The target is an HxlR-type helix-turn-helix protein from Actinomycetes, a member of a family of DNA-binding regulators. The site is a mostly helical surface, where hydrophobic side chains lie among polar and charged ones.

The target's sequence: MPDIEQICRGDVVTAGHLRDVLDRVGDKWSMLVISLLEHGPRRYGQLATDIPGISQRMLTVTLQRLERDGLVTRTSYPEIPPRVEYALSPLGASLQEPISALAQWAYAHKDEFLASRDRYDAKA

The starting nanobody: QVQLQESGGGLVQAGGSLRLSCAASGTGFRVNTMGWYRQAPGKERELVASITVLGFTNYADSVKGRFTISRDNAKNTVYLQMNSLKPEDTAVYYCAVKAYPIGGGRPLYQYWGQGTQVTVSS

Structure prediction before any mutation:
């Protein structure tokens, strides 16, 4: 068995990594990109068209963050002009299960959310 | 294991409509992308439509504008509304469901329904 010191030395790195993943799950645009890419590789323009309301700046930042965290891969094919595609990495694909769990929870409580929001907004 | 219950197929005249449904049930797995494939005699199985858990859709070019996929995440049920049906839409339609093991980081598995016949007559 690993001793206590070996386990403790790993905890800071593990907590930092977990926080990065949780930041992606809590980020609206990251979750939408990850869900859309389940259909397969997409070009930048396809992502921009298919995600309602996303600006080009926000899509660019989102893709850079996902690539930096190893959740999305960017592949440039040597064509003229170059064809660039974005796809889920194996790590990014593994987020589909947590995203599905969150979606199911949100759907199960939709009426409660809408009722609470209506009550709050009525006080404004 | 994921179990799939399909319904809604049958015989319809060209220009008619049908609605397919497929409910996914089971333990130990979390349902993700759901969709429909079809296979006509002598042809390969082809994607008709799919929908992610967050609602992103993907359609075959041959059905765009005529078919609409939707899902009820609370019931893990997917629907395919097929309008303006043509004889070339005649095929066995298969529900397809991607699922992940709960608590696993393992790759998704794709499960298939038994298939339902859709026949479009002239």
């Amino acid at each position: 068995m690993p001793d206590i010191e070996q386990i403790c030395r790993g905890d800071v790195v593990t907590a930092g990594h977990l926080r990065d993943v949780l930041d992606r799950v809590g980020d609206k645009w990251s979750m939408l990109v990850i869900s859309l890419l389940e259909h397969g590789p997409r070009r930048y323009g396809q992502l921009a068209t298919d995600i309602p309301g996303i600006s080009q700046r926000m899509l660019t930042v989102t893709l850079q963050r996902l690539e930096r965290d190893g959740l999305v891969t960017r592949t440039s094919y040597p064509e003229i002009p170059p064809r660039v595609e974005y796809a889920l990495s194996p790590l990014g694909a593994s987020l589909q299960e947590p995203i599905s769990a969150l979606a199911q929870w949100a759907y199960a409580h939709k009426d409660e959310f809408l009722a609470s929001r209506d009550r709050y907004d009525a006080k404004a | 294991q994921v179990q799939l219950q399909e319904s809604g197929g049958g015989l319809v005249q060209a220009g008619g409509s049908l609605r397919l449904s497929c409910a996914a049930s089971g333990t130990g797995f979390r349902v993700n992308t759901m969709g429909w494939y079809r296979q006509a005699p002598g042809k390969e199985r082809e994607l008709v439509a799919s929908i992610t858990v967050l609602g992103f859709t993907n359609y075959a070019d041959s059905v765009k504008g005529r078919f609409t996929i939707s899902r009820d995440n609370a019931k893990n049920t997917v629907y395919l509304q097929m309008n303006s049906l043509k004889p070339e839409d005649t095929a066995v339609y298969y529900c397809a469901v991607k699922a992940y093991p709960i608590g696993g980081g393992r790759p998704l598995y794709q499960y298939w329904g038994q298939g339902t016949q859709v026949t479009v007559s002239s």

Numbering runs sequentially along each chain and follows no antibody scheme. All structures and outcomes here are computed predictions, with no experiment behind them.

At the start, the nanobody's CDR2 lies against target M31, L32, S35, L36 and H39 and reaches across to I99, S100 and A103. CDR1 meets target E38, E97, S100 and A101, while CDR3 meets Q96 and E97. Each mutant is built on and compared with the template, the best design so far. Edits always name binder residues.

What happens with R30K/N58D, when binder R30 rests on target E97, S100 and A101, and binder N58 on target H39? The mutant ranks far lower, and no reliable pose emerges. Lysine keeps the charge but lacks arginine's broad guanidinium group, while aspartate makes a neutral position acidic. Either could be responsible.

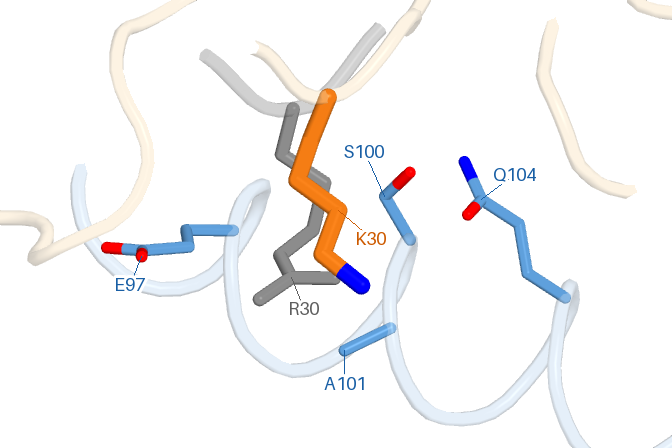
R30K beside target E97, S100, A101 and Q104, with the old side chain gray, the new one orange and target residues blue. Only one of the repeated predictions is pictured each time, with dashes for its possible hydrogen bonds; the text follows the consensus of the predictions, so the two can differ.

How does R30Y/V31R/L54W fare? Besides R30, it replaces V31, which grazes target S100 and Q104, and L54, which nestles among target M31, L32, S35 and I99. Predicted binding is reduced, again without a trustworthy pose. Tryptophan may be too bulky for the leucine's place, though the other edits could also hurt.

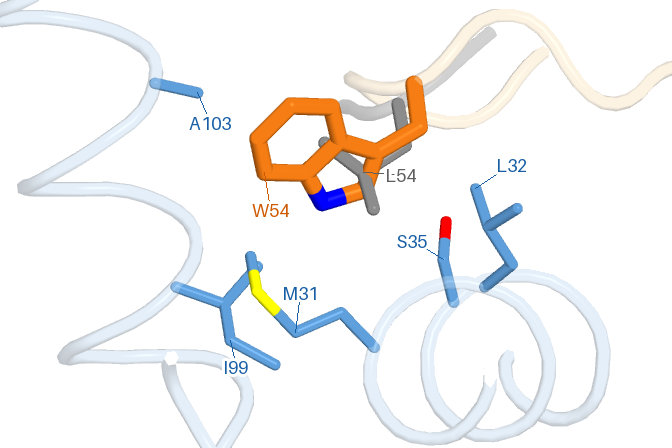
L54W among target M31, L32, S35, I99 and A103.

What about T33S/Y100F, where binder T33 hydrogen-bonds to target E38 and binder Y100 lies against target Q96 and E97? Predicted binding is improved, and this mutant becomes the template. Both new residues keep those contacts. Target E38 also gains a hydrogen bond from binder N32 and contact with binder T52, while binder R30 leaves target E97. Trimming a methyl and a hydroxyl may let the loops settle better, but neither edit can be credited alone.

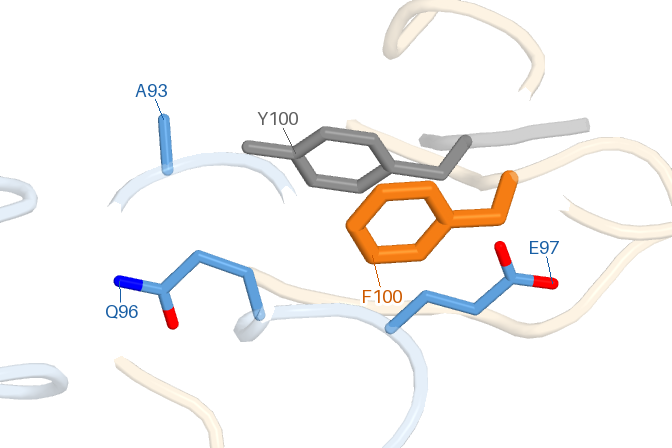
Y100F next to target A93, Q96 and E97.

What follows from N32F/F100Y/I102R? Binder N32 holds that bond to target E38, binder F100 covers target Q96 and E97, and binder I102 has no lasting contact. The modelled interaction gets much weaker. F32 leans on target E38, Q96 and S100 without the hydrogen bond, Y100 retains only target E97, and R102 finds no steady partner. A likely cost is the nonpolar ring at position 32, set among polar groups it cannot satisfy.

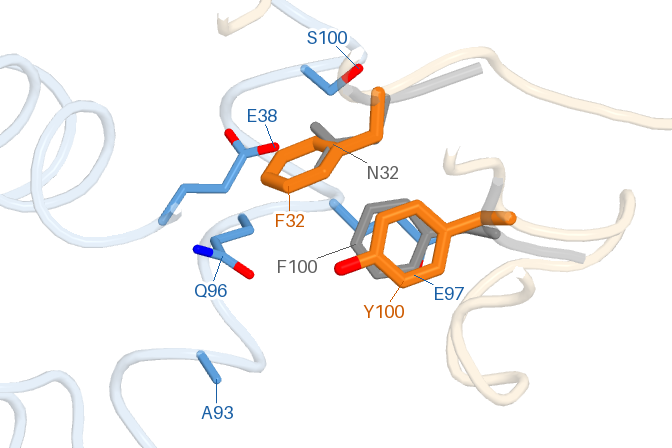
N32F and F100Y with target E38, Q96, E97 and S100.

Where does V53I/F56M/Q110E rank? Binder V53 touches target S100 and A103, and its backbone bonds to target Y107. Binder F56 sits against target L32, S35, L36 and I51, with a backbone bond to target H39, while binder Q110 makes no stable contact. The mutant ranks higher and becomes the template, carrying T33S/Y100F along. I53 and M56 preserve their predecessors' contacts, and E110 stays unengaged. Binder F100 now also reaches target S100, although binder S33 loses its bond to target E38. The larger isoleucine and flexible methionine may fit more snugly, but the three contributions cannot be separated.

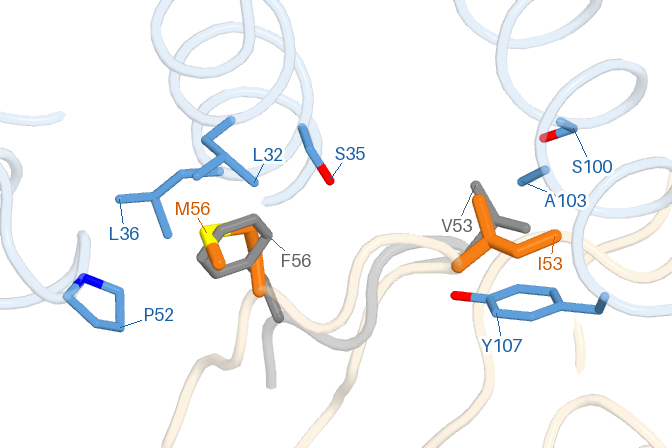
F56M and V53I against target L32, S35, L36, S100, A103 and Y107.

What does S50R/L54I do, given that binder S50 hydrogen-bonds to target H39 and binder L54 now contacts target M31, S35 and I99? It is expected to hurt badly. R50 touches target H39 without the bond and brings its positive charge near target R42. I54 meets target L32 and S35 but gives up M31 and I99. Nearby contacts shift too, with binder T52 leaving target E38 and H39. Charge repulsion and isoleucine's different branching are both plausible causes.

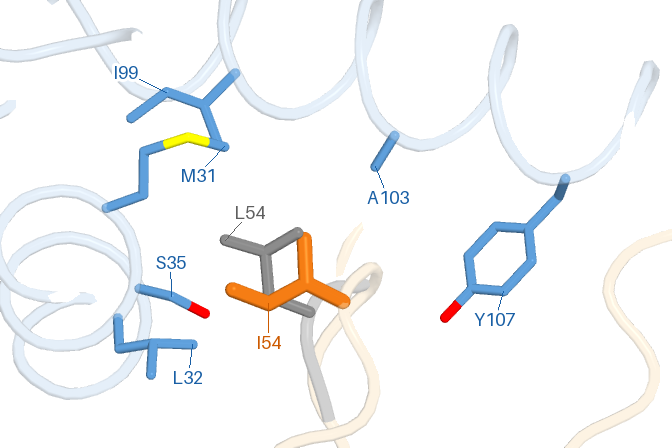
L54I amid target M31, L32, S35 and I99.

And R30Y/I51N/N58R? In this template, binder R30 lies along target S100, A101 and Q104 and hydrogen-bonds to Q104. Binder I51 just brushes target H39, while binder N58 rests on that histidine and bonds to target R42. Predicted binding is greatly reduced. Y30 keeps the arginine's neighbors but loses its bond, and N51 has no steady contact. R58 bonds to the backbone of target H39 but sits close to target R42, and binder M56 loses its backbone bond. A second arginine near R42 again suggests repulsion, perhaps compounded by the lost bonds.

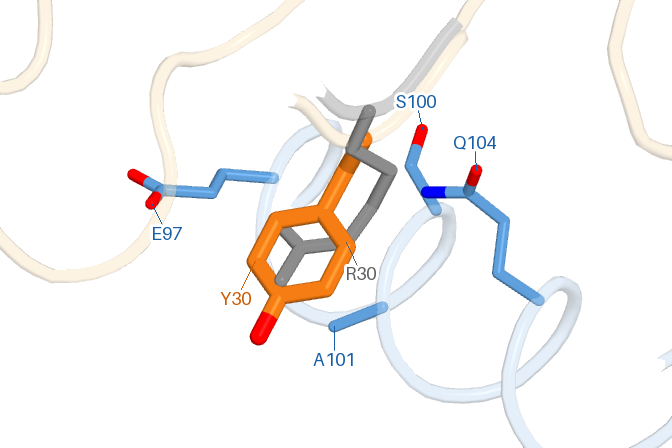
R30Y alongside target E97, S100, A101 and Q104.

What comes of S50M/R106L, which replaces the serine bonded to target H39 and a CDR3 arginine that skims target E97? Predicted binding is essentially unchanged, and the template stays. M50 hardly reaches target H39, and L106 has no consistent contact. Unless the two effects cancel, both the serine's hydrogen bond and this arginine seem dispensable.

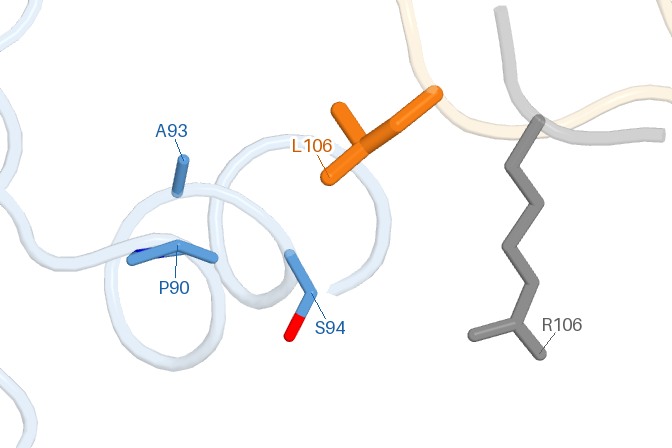
R106L near target P90, A93 and S94, with the old binder laid onto the new pose.

How does the interface take N32M/L54K/F100Y? Binder N32 now bonds to target S100, binder L54 contacts target M31, S35 and I99, and binder F100 spans target Q96, E97 and S100. The mutant ranks far lower and cannot be placed with confidence. Lysine in largely hydrophobic surroundings is a reasonable suspect, since burying a charge is costly, but there are no contacts to confirm it.

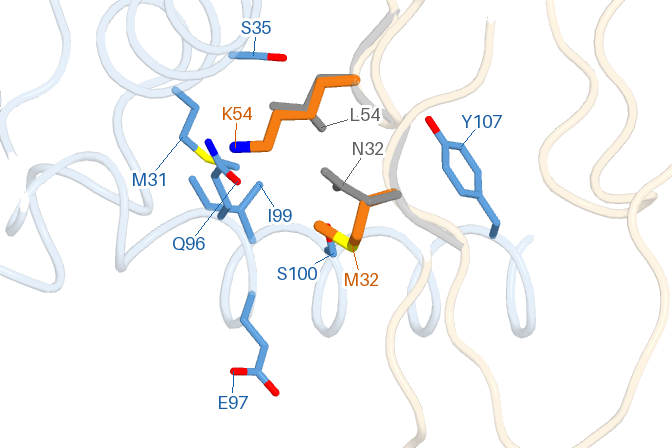
L54K and N32M, laid onto the earlier design's pose, with target M31, S35, Q96, I99 and S100.

What if R30S/N32F replaces the two CDR1 side chains that hydrogen-bond to target Q104 and S100, respectively? The modelled interaction gets far weaker. S30 only grazes target Q104, and F32 lies on target E38 and Q96. The backbone of binder V31 picks up a bond to target Q104, and binder I53 also reaches it, but these gains apparently cannot replace the original side-chain bonds.

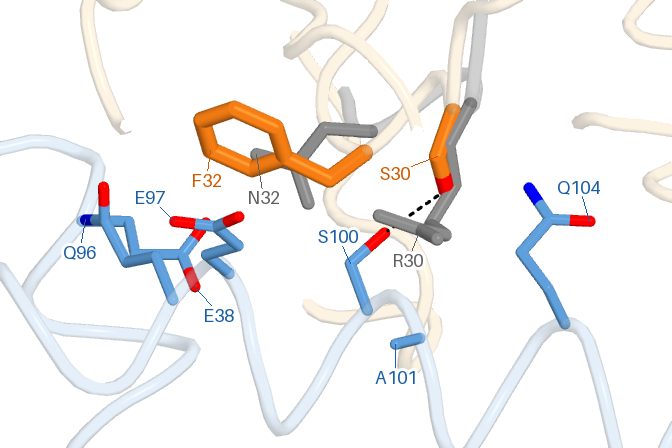
R30S and N32F with target E38, Q96, S100, A101 and Q104.

How about R30N/S50G, which edits that same arginine along with the serine bonded to target H39? Predicted binding is reduced. N30 touches target Q104 without bonding and no longer reaches S100 or A101, while G50 scarcely meets target H39. Since S50M also gives up the serine's bond at no evident cost, the shortened residue 30 is the likelier cause, though glycine could loosen its strand.

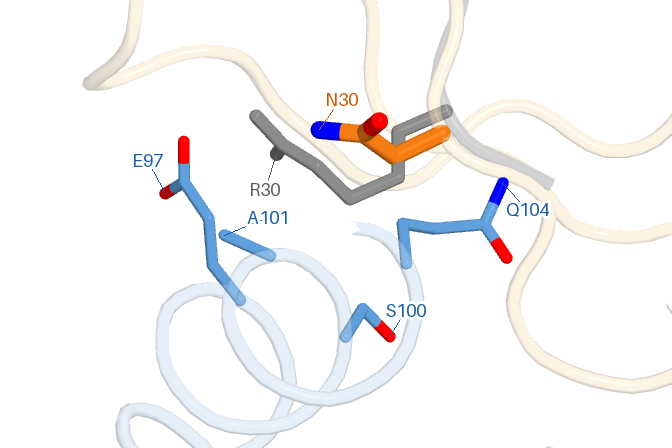
R30N facing target E97, S100, A101 and Q104.

What is the effect of T52I/R106T, when binder T52 bonds to target S35 and touches E38 and H39, and binder R106 only skims target E97? This pair is expected to hurt greatly. I52 contacts target S35 and H39 but has no hydroxyl to offer, and T106 just brushes target S94. Binder L54 trades target I99 for L32, and binder M56 gains target P52 but loses S35 and its bond to H39. The threonine may therefore help position the surrounding CDR2 loop.

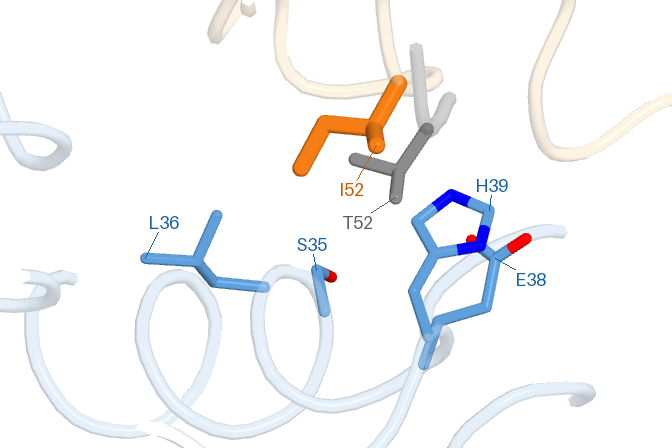
T52I beside target S35, L36, E38 and H39.

What do three tyrosines do in S50Y/I51Y/R106Y? Binder S50 bonds to target H39, whereas binder I51 and R106 lightly touch target H39 and E97, respectively. The mutant ranks much lower. Y50 contacts target L36 and H39 and bonds to R42 and the L36 backbone. Y106 reaches target A93 and S94, while Y51 finds no steady partner. Meanwhile, binder T52 loses target E38 and H39, and binder M56 loses target S35. The rings may push CDR2 out of place, so added contacts need not mean a better fit.

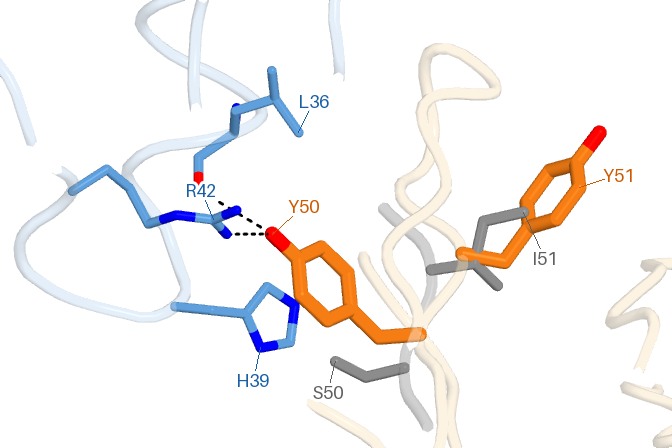
S50Y and I51Y with target L36, H39 and R42.

Which way does T52S/F100T go? It replaces the threonine that bonds to target S35 and touches E38 and H39, and the ring lying across target Q96, E97 and S100. Predicted binding is sharply reduced. S52 keeps the bond to target S35 but loses E38 and H39, and T100 retains only target E97. Taken with T52I, this suggests that position 52 uses both threonine's hydroxyl and its methyl, although the missing ring could account for much of the drop.

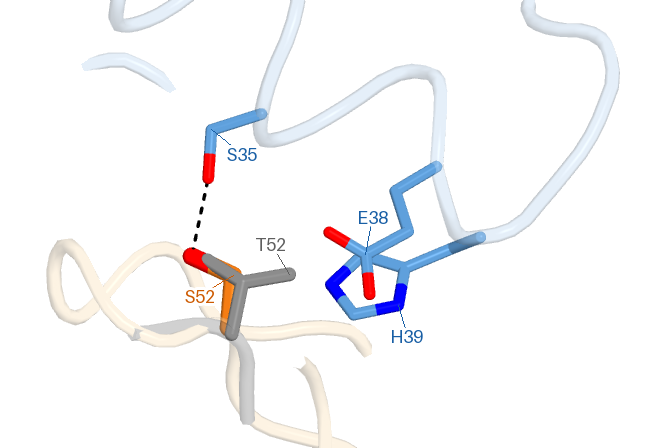
T52S next to target S35, E38 and H39.

What happens with I53E/T57N/L108P? Binder I53 rests on target S100 and A103, with its backbone bonded to Y107. Binder T57 grazes target L36 and H39, and binder L108 grazes target Q96. The modelled interaction gets weaker. E53 keeps the old contacts and adds hydrogen bonds to target S100 and Q104, but binder R30 loses its own bond to Q104. N57 remains marginal, and P108 has no lasting contact. Glutamate may compete with the arginine and pay for shedding water, while proline could alter CDR3.

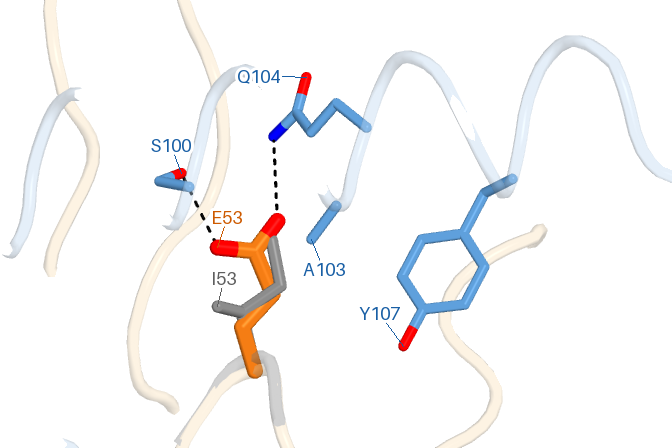
I53E against target S100, A103, Q104 and Y107.

The best design is thus T33S/V53I/F56M/Y100F/Q110E. It ranks far higher than the start, and its interface is predicted with moderate confidence.

Its sequence: QVQLQESGGGLVQAGGSLRLSCAASGTGFRVNSMGWYRQAPGKERELVASITILGMTNYADSVKGRFTISRDNAKNTVYLQMNSLKPEDTAVYYCAVKAFPIGGGRPLYEYWGQGTQVTVSS

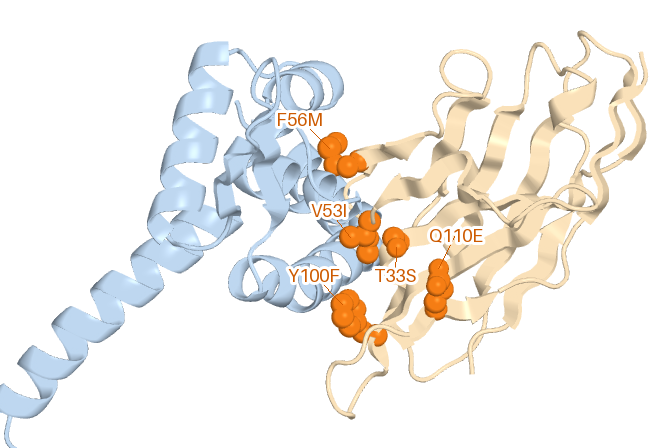
The whole final complex, with the target pale blue, the binder pale orange and side chains that differ from the start as orange spheres.

For this target, the predictions favor a CDR2 that fits hydrophobic side chains closely against the helices: I53 on target S100 and A103, L54 on target M31, S35 and I99, and M56 on target L32, S35, L36 and I51. Beside them, they favor threonine at binder position 52, bonded to target S35. Around that center they prefer polar partners, with binder R30 bonding to target Q104, binder N32 to target S100 and binder N58 to target R42. Framework N73, never edited, bonds to target Y107. In CDR3, they favor phenylalanine at position 100, lying across target Q96, E97 and S100.

Because the edits come in groups, these preferences remain inferences. The predictions argue against positive charge near target R42, reshaping or charging binder L54, shortening binder R30, and placing large nonpolar residues at binder position 32. Binder position 50 appears to tolerate methionine, but the gains in predicted binding come with modest changes that preserve most existing contacts.